The target is the psi subunit of DNA polymerase III, part of the bacterial clamp loader.

Target sequence: MIIVAEQKPTQKIYYDILNAIHITEEQVLFLTPQQLIIPADEIKTVIWFIDITLDESWVNPLTIQTTSLDQLAKTPQQKRQLWQKLCQYENHFHPDRT

Its site combines strand residues Ile2, Leu29 and Leu31 with loop residues Leu36, Ile37, Ile38 and Ile43. Polar groups come from residues including Glu26, Gln34, Gln35, Glu42, Lys44 and Thr45.

We start from a 90-residue minibinder: SFPRAVEGALREIERAAKTDSPEEVAETAMPLIKQIVMDFPEVSLRELRELFRRVLEELRRSAPGVDVDALEGSEEWRGLRRWAERVISQ

The predicted pose of the binder on its target:
């Protein structure tokens, strides 16, 4: 999984989400927006944008975009929607678990 | 494409070298390589070696404060190379 944010996430909610979908830190690639050099049509990995505004030209079915982690922690409905979406992508994280 | 992604990584290293410390620039190179390998696991060993060679060459050119020989010999860099070779062999 790729995570794109201005700063590397350190909040408890971030680790709680990774644990819930059985992703270790080793399976995560953190990038700043400037370090994301592969265009949307060539991304083959689930990519999660945290508090990043996406250009309307960004079209990729593996994209997840959320508000800041601090806002997610305060918003149970948004957190639940994120968790449901991440569960749908679980096979992309664990191809050998089938 | 893989060639376009390589060029993108080289441009980002050059850009970072103008504003960031040598340590920060060297640290940036690793996630750029990881991003490319994760997205292009089908590349040949020769193409992978070329990616690594071009990144180190760009670091020498754009970031003279980086000790590229020490970086290349480091356990972090050697681990990255081994990981990348494992990924493309699958």
């Amino acid at each position: 999984m790729i995570i794109v944010a201005e700063q590397k996430p350190t909040q408890k909610i971030y680790y709680d989400i990774l644990n819930a979908i059985h992703i270790t830190e080793e399976q995560v690639l953190f990038l700043t927006p400037q370090q994301l050099i592969i265009p949307a049509d060539e991304i083959k990995t689930v990519i999660w944008f945290i508090d990043i505004t996406l250009d309307e030209s960004w079209v990729n079915p593996l994209t997840i975009q959320t508000t800041s982690l601090d806002q997610l922690a305060k918003t149970p409905q948004q957190k639940r929607q994120l968790w449901q979406k991440l569960c749908q992508y679980e096979n992309h994280f664990h191809p050998d678990r089938t | 494409s893989f060639p376009r992604a390589v060029e993108g990584a080289l441009r980002e290293i050059e850009r970072a070298a103008k504003t960031d410390s040598p340590e920060e620039v060297a640290e940036t190179a690793m996630p750029l390589i990881k991003q490319i390998v994760m997205d292009f696991p089908e590349v040949s060993l020769r193409e992978l070696r070329e990616l690594f060679r071009r990144v180190l060459e760009e670091l020498r050119r754009s970031a003279p404060g980086v000790d590229v020989d020490a970086l290349e010999g480091s356990e972090e860099w050697r681990g990255l190379r081994r990981w990348a070779e494992r990924v493309i062999s699958q």

Its second helix makes most of the contacts. Mutations are always in the binder, and each mutant is compared with the parent sequence, the best design so far. Every structure and outcome here is computed rather than measured.

## R4Q, E12H and M38L

Binder Met38 rests against target Leu29 and Thr45, Glu12 grazes target Gln34 and Ile37, and Arg4 has no steady partner. Are R4Q, E12H and M38L bad news for binding?

Yes, predicted binding suffers badly, and no reliable complex emerges. Leucine may lack methionine's reach, though any of the three mutations could be responsible.

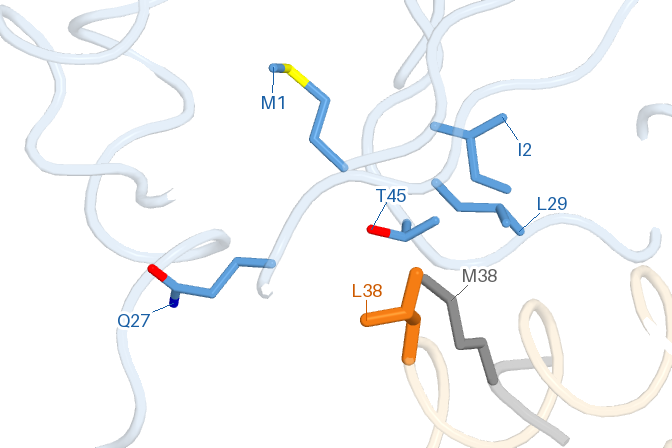
M38L near target Leu29 and Thr45, with the old side chain gray, the new one orange and target residues blue. The close-ups each come from a single predicted structure, whose polar contacts are dashed; a bond that most other predictions lack is treated as absent in the text.

## E12R, Q35L and D39R

Binder Gln35 contacts target Leu31, Leu36 and Ile38 and hydrogen-bonds to nearby backbone. Binder Asp39 bonds with target Lys44, while Glu12 is peripheral. Is the E12R, Q35L, D39R mutant worse at binding than the parent sequence?

Yes, it is predicted to be worse. Binder Leu35 keeps the packing, and Arg39 pairs with target Glu42, but both positions lose their backbone hydrogen bonds, which may outweigh the new salt bridge.

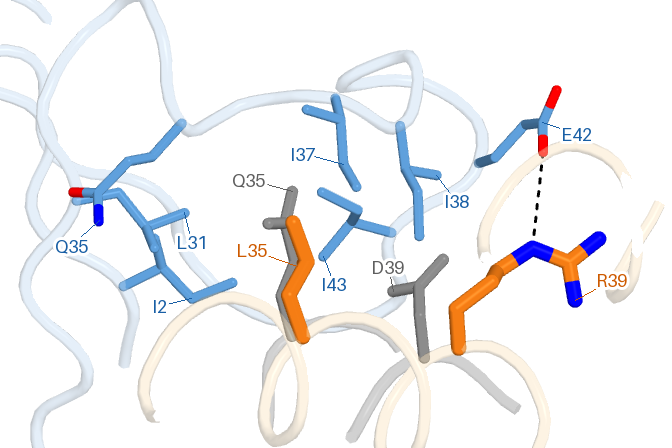
Q35L and D39R with target Leu31, Ile38 and Glu42.

## R4S, A9N and E42Q

Binder Glu42, in a loop, forms a salt bridge with target Lys44. In the first helix, Ala9 brushes target Ile37 and Arg4 holds nothing steadily. Is binding worse or better with R4S, A9N and E42Q?

Far worse, in the prediction, with no dependable placement. Removing the salt bridge's negative charge may contribute.

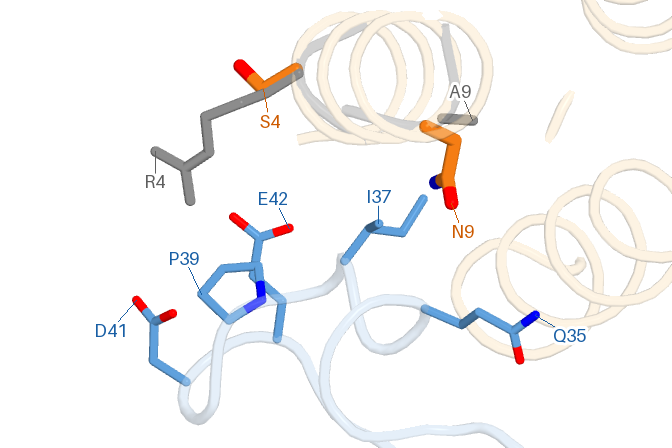
R4S and A9N overlaid on the parent's pose, near target Ile37, Pro39 and Glu42.

## E12Y and I36L

Binder Ile36 leans on target Ile37, which binder Glu12 only skims. Imagine a version differing only by E12Y and I36L. How would its affinity compare?

Its expected affinity is lower. Binder Tyr12 meets target Gln34, Gln35 and Ile37, and Leu36 keeps its partner, but binder Leu32 loses target Gln35. These contacts do not clearly explain the drop.

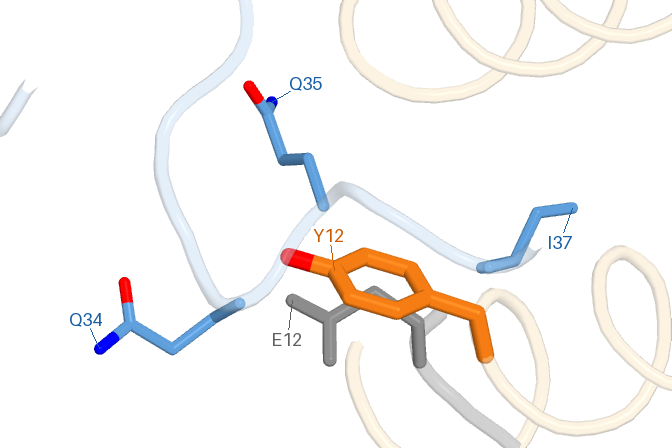
E12Y with target Gln34, Gln35 and Ile37.

## Q35I and M38Y

Binder Gln35 bonds to the target's backbone, and Met38 covers target Leu29 and Thr45. Do Q35I and M38Y leave binding intact?

No, they impair modelled binding and leave the pose uncertain. Isoleucine cannot replace glutamine's hydrogen bonds, and tyrosine may be too bulky here.

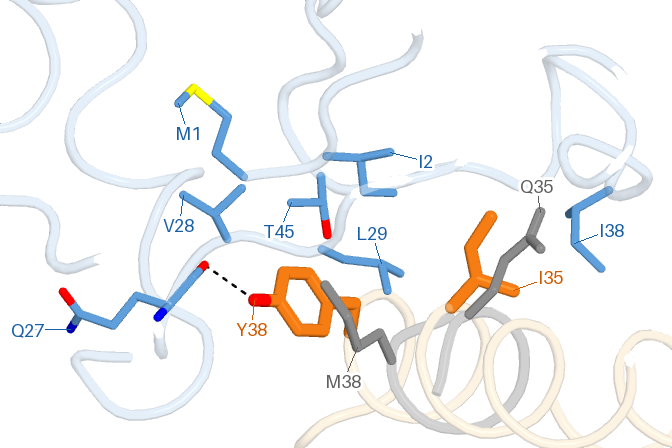
Q35I and M38Y with target Ile2, Leu29, Ile38 and Thr45.

## K34M and Q35V

Binder Lys34 lies against target Leu29, next to the binder's backbone-gripping Gln35. Are K34M and Q35V bad news?

Yes, predicted binding falls sharply, with no convincing arrangement. Valine, short and branched near the backbone, probably gives up the hydrogen bonds without reaching the hydrophobic surface.

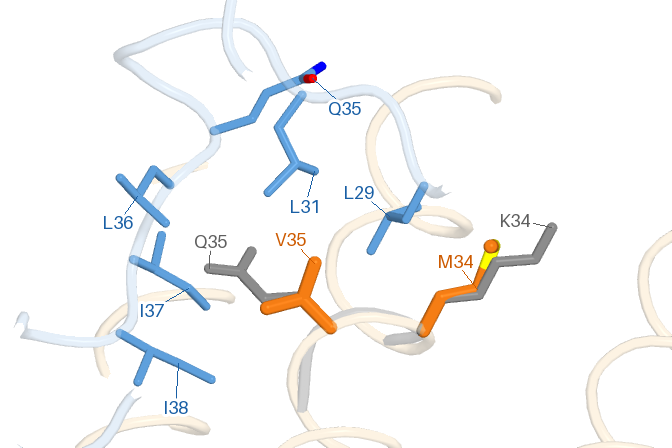
Q35V and K34M overlaid on the parent's pose, near target Leu29, Leu31 and Ile38.

## R15H, L32S and D39L

Binder Arg15 grazes target Gln34, Leu32 contacts target Gln35 and Ile37, and Asp39 bonds with target Lys44. Does the R15H, L32S, D39L mutant bind worse than the parent sequence?

Yes, it is computed to be much worse, and cannot be placed reliably. It plausibly loses hydrophobic packing and a polar anchor at once.

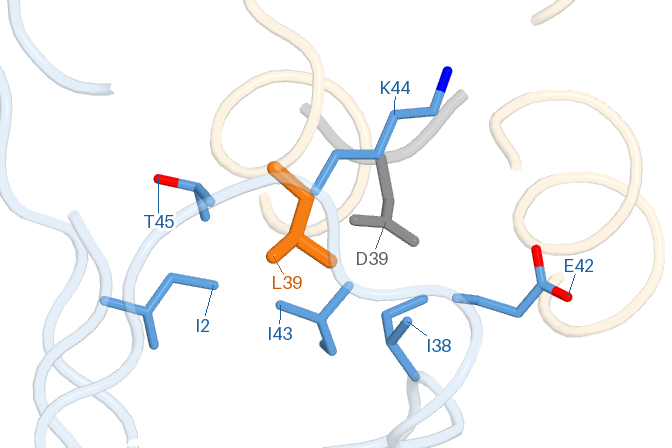
D39L with target Ile38, Ile43, Lys44 and Thr45.

## R15Y, L32N and F40E

The binder's loop residue Phe40 lightly touches target Ile38, Glu42 and Lys44. Binder Arg15 skims target Gln34, and Leu32 meets target Gln35 and Ile37. Is binding worse or better with R15Y, L32N and F40E?

Much worse, by prediction, with no trustworthy pose. Two hydrophobic side chains turn polar, and the new glutamate may repel target Glu42.

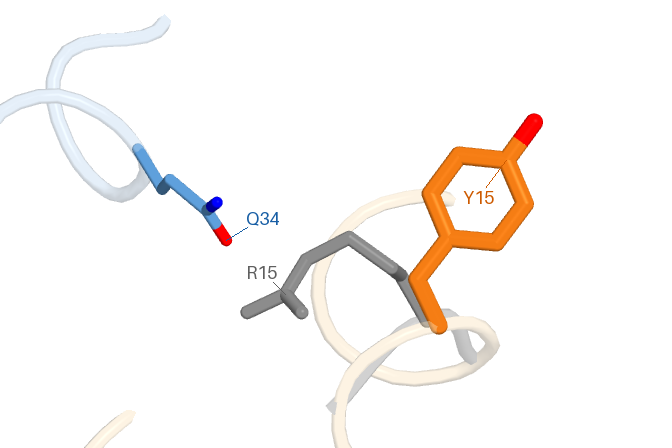
R15Y overlaid on the parent's pose, beside target Gln34.

## E12L, L32F and Q35V

Binder Glu12, Leu32 and Gln35 all meet target Ile37, through a light touch, packing and a backbone hydrogen bond respectively. Imagine making E12L, L32F and Q35V. How would affinity compare?

Predicted affinity is far lower, and the complex is unresolved. Valine is again a suspect, although the larger phenylalanine could also crowd the interface.

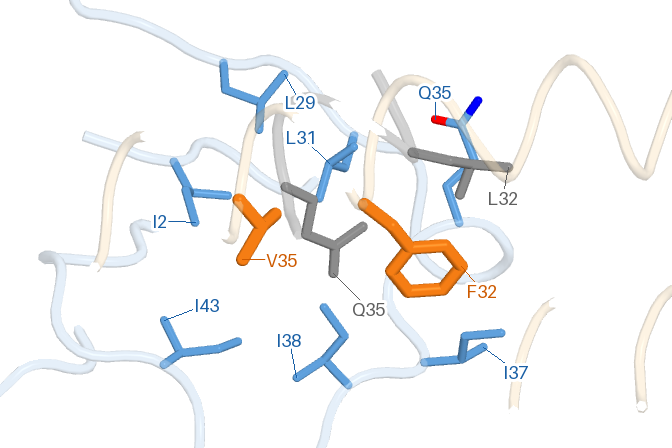
Q35V and L32F with target Leu31, Gln35, Ile37 and Ile38.

## P31Q and E50G

Binder Pro31 brushes target Leu29, Phe30, Leu31 and Gln35, while Glu50, in the third helix, has no lasting contact. Do P31Q and E50G leave binding intact?

No, modelled binding is severely impaired, with no credible pose. The old contacts hardly explain this; glycine may destabilize the third helix.

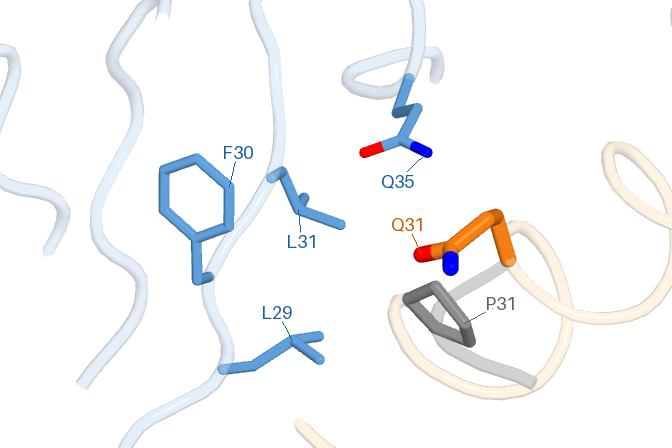
P31Q with target Leu29, Phe30, Leu31 and Gln35.

## T28Q and Q35Y

Binder Thr28 just reaches target Gln35, and the binder's own Gln35 bonds to the backbone of target Gln35, Ile37 and Ile38. Are T28Q and Q35Y bad news?

No, the prediction is neutral, and the parent sequence stays. Binder Tyr35 spreads across target Ile2, Leu29, Leu31, Leu36, Ile37, Ile38 and Ile43, while Gln28's backbone bonds to target Gln35. Broader packing seems to offset the lost hydrogen bonds.

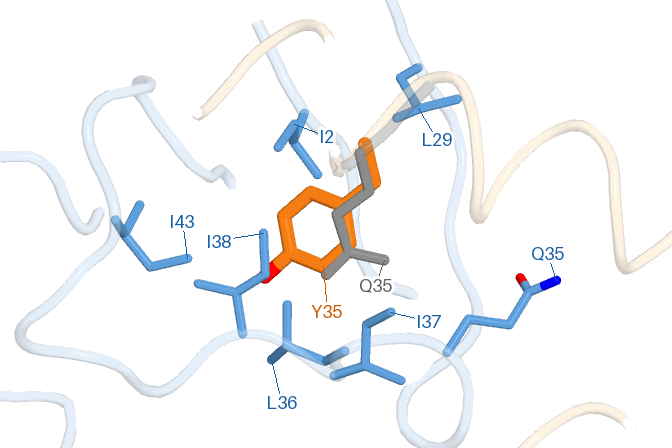
Q35Y with target Ile2, Leu29, Ile38 and Ile43.

## E12A, K34T and F40L

Binder Lys34 rests on target Leu29, while binder Glu12 and Phe40 make only glancing contacts. Is the E12A, K34T, F40L mutant a worse binder?

Yes, it is predicted to be. Binder Thr34 still meets target Leu29, but Asp39 shifts some contacts from target Lys44 to Thr45. Shortening three side chains may loosen the interface's rim.

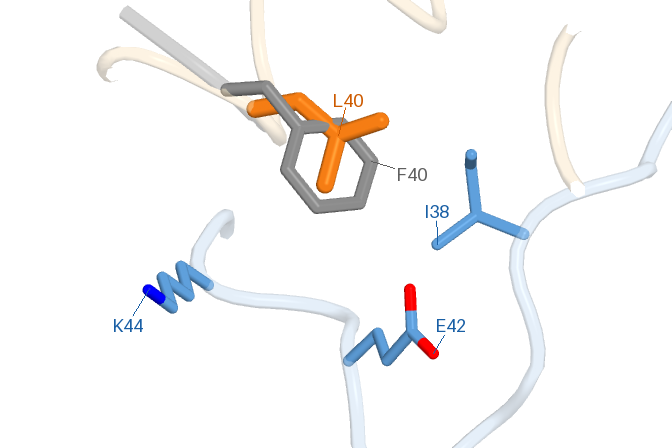
F40L with target Ile38, Glu42 and Lys44.

## E7R and D39N

Binder Asp39 sits against target Ile38, Ile43 and Lys44, while Glu7, in the first helix, has no steady partner. Is binding worse or better with E7R and D39N?

Better, by prediction, and both mutations are carried forward. Binder Asn39 keeps the packing and bonds to the backbone of target Glu42 as well as Lys44. Its neutral amide can donate a hydrogen bond, which probably suits this loop. Binder Arg7 makes no lasting contact, but its charge could contribute.

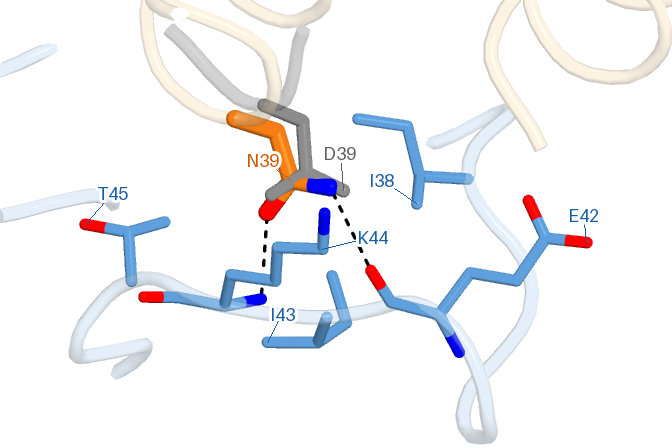
D39N with target Glu42, Ile43 and Lys44.

## K34M and N39G

Binder Asn39 now holds the target's backbone, and Lys34 still touches target Leu29. Imagine changing only K34M and N39G. How would affinity compare?

Expected affinity is far lower, and the binder finds no settled position. Glycine removes the bonding amide and may weaken the helix, though K34M could share the blame.

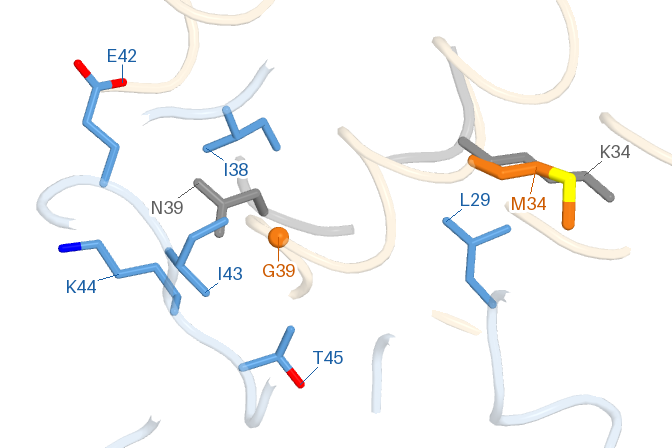
N39G and K34M with target Leu29, Glu42 and Lys44.

## P31A and Q35F

Binder Pro31 skims target Leu29, Leu31 and Gln35. Binder Gln35 contacts target Leu31, Ile37 and Ile38 and bonds to nearby backbone. Do P31A and Q35F leave binding intact?

Yes, and predicted binding improves, so both join the parent sequence. Binder Phe35 covers the same hydrophobic patch as tyrosine did, and Thr28 gains a hydrogen bond to target Gln35. Having no hydroxyl to bury may help, as may alanine's preference for helices.

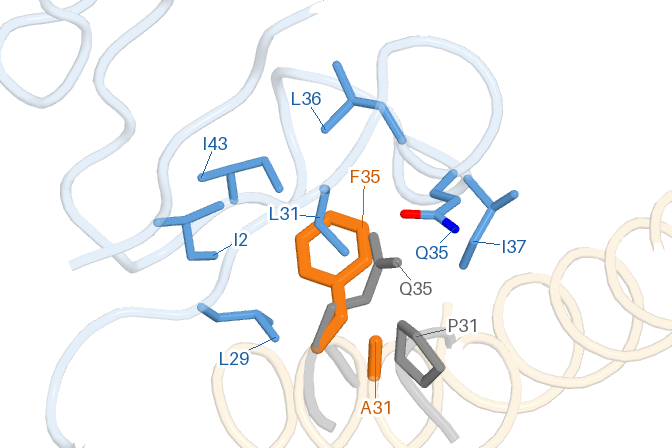
Q35F and P31A with target Ile2, Leu29, Leu31 and Ile43.

## S21P, F35Q and N39V

Binder Phe35 fills that patch, Asn39 bonds to target Lys44 and Thr45, and Ser21 sits in a loop without steady contact. Are S21P, F35Q and N39V bad news?

Yes, computed binding suffers. Binder Gln35 recovers its backbone bonds but covers less surface, and Val39 touches only target Ile38. Weakening both anchors is the likely cause.

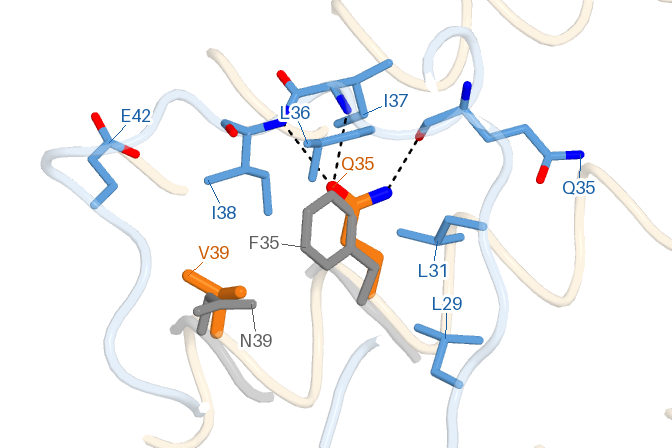
F35Q and N39V with target Leu31, Ile37, Ile38 and Glu42.

## G8H and F40Y

Binder Gly8 barely reaches target Ile37, and Phe40 now rests on target Ile38 and Glu42. Is the G8H, F40Y mutant worse than the parent sequence?

No, predicted binding is comparable, and neither mutation is kept. Binder His8 meets target Ile37 and Tyr40 bonds to target Glu42, while Ala5 loses target Ile38. These small changes may cancel.

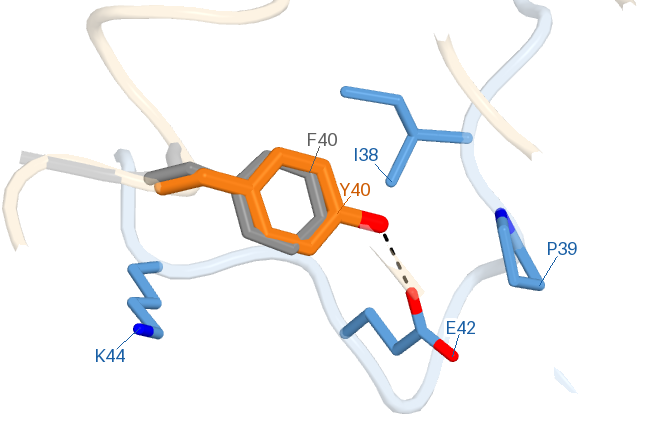
F40Y with target Ile38, Pro39, Glu42 and Lys44.

## T28S, K34R and F35L

Binder Thr28 bonds to target Gln35, Lys34 contacts target Leu29 and the Glu26 backbone, and Phe35 spans the hydrophobic patch. Is binding worse or better with T28S, K34R and F35L?

Better, in the prediction, and all three are kept. Binder Ser28 and Arg34 preserve the earlier interactions, while Leu35 covers a smaller area, target Leu29, Leu31, Ile37 and Ile38. The contacts do not explain the gain, though leucine might fit with less strain.

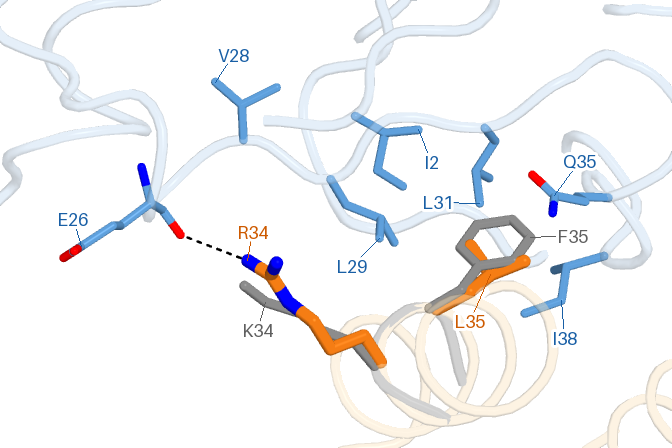
F35L and K34R with target Glu26, Leu29, Leu31 and Ile38.

## L35M, I36E and N39E

Binder Leu35 occupies the patch, Ile36 grazes target Ile37 and Ile38, and Asn39 bonds with target Lys44. Do L35M, I36E and N39E leave binding intact?

No, modelled binding drops steeply, without a reliable complex. Two new negative charges near hydrophobic residues and target Glu42 are a plausible cause.

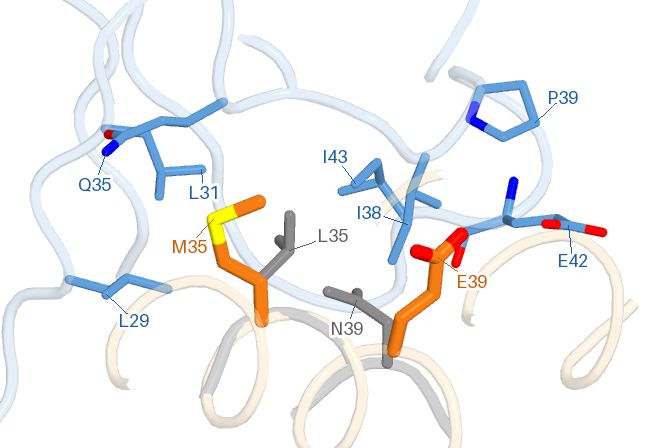
L35M and N39E overlaid on the parent's pose, near target Leu29, Ile38 and Glu42.

## What this target wants

The best design carries E7R, T28S, P31A, K34R, Q35L and D39N, and is predicted to bind far better than the start.

Its sequence: SFPRAVRGALREIERAAKTDSPEEVAESAMALIRLIVMNFPEVSLRELRELFRRVLEELRRSAPGVDVDALEGSEEWRGLRRWAERVISQ

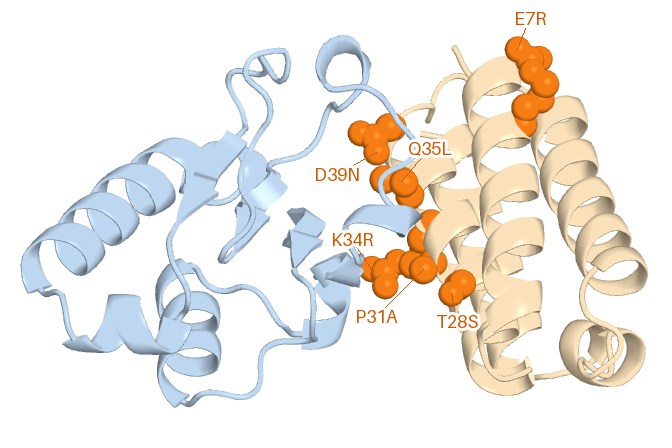
The final complex, with the target pale blue, the binder pale orange and side chains that differ from the start as orange spheres.

The predictions favor two anchors on the binder's second helix. At position 35, they favor leucine or phenylalanine against target Leu29, Leu31, Ile37 and Ile38. At position 39, they favor asparagine bonding to the backbone around target Lys44. Context matters, since Leu35 also appears in a losing mutant alongside Arg12 and Arg39.

Around these anchors, the favored binder keeps Met38 against target Leu29 and Thr45, Leu32 against target Gln35, and an aromatic ring at position 40 against target Ile38. Polar support comes from a small hydroxyl side chain at 28 for target Gln35, a long basic one at 34 for the target's Glu26 backbone, and binder Glu42 for target Lys44.

Because mutations always come in groups here, the warnings are inferences. The predictions disfavor valine or isoleucine at binder position 35, polar replacements at 32, glutamate at 36 or 40, and glycine, valine, leucine, arginine or glutamate at 39.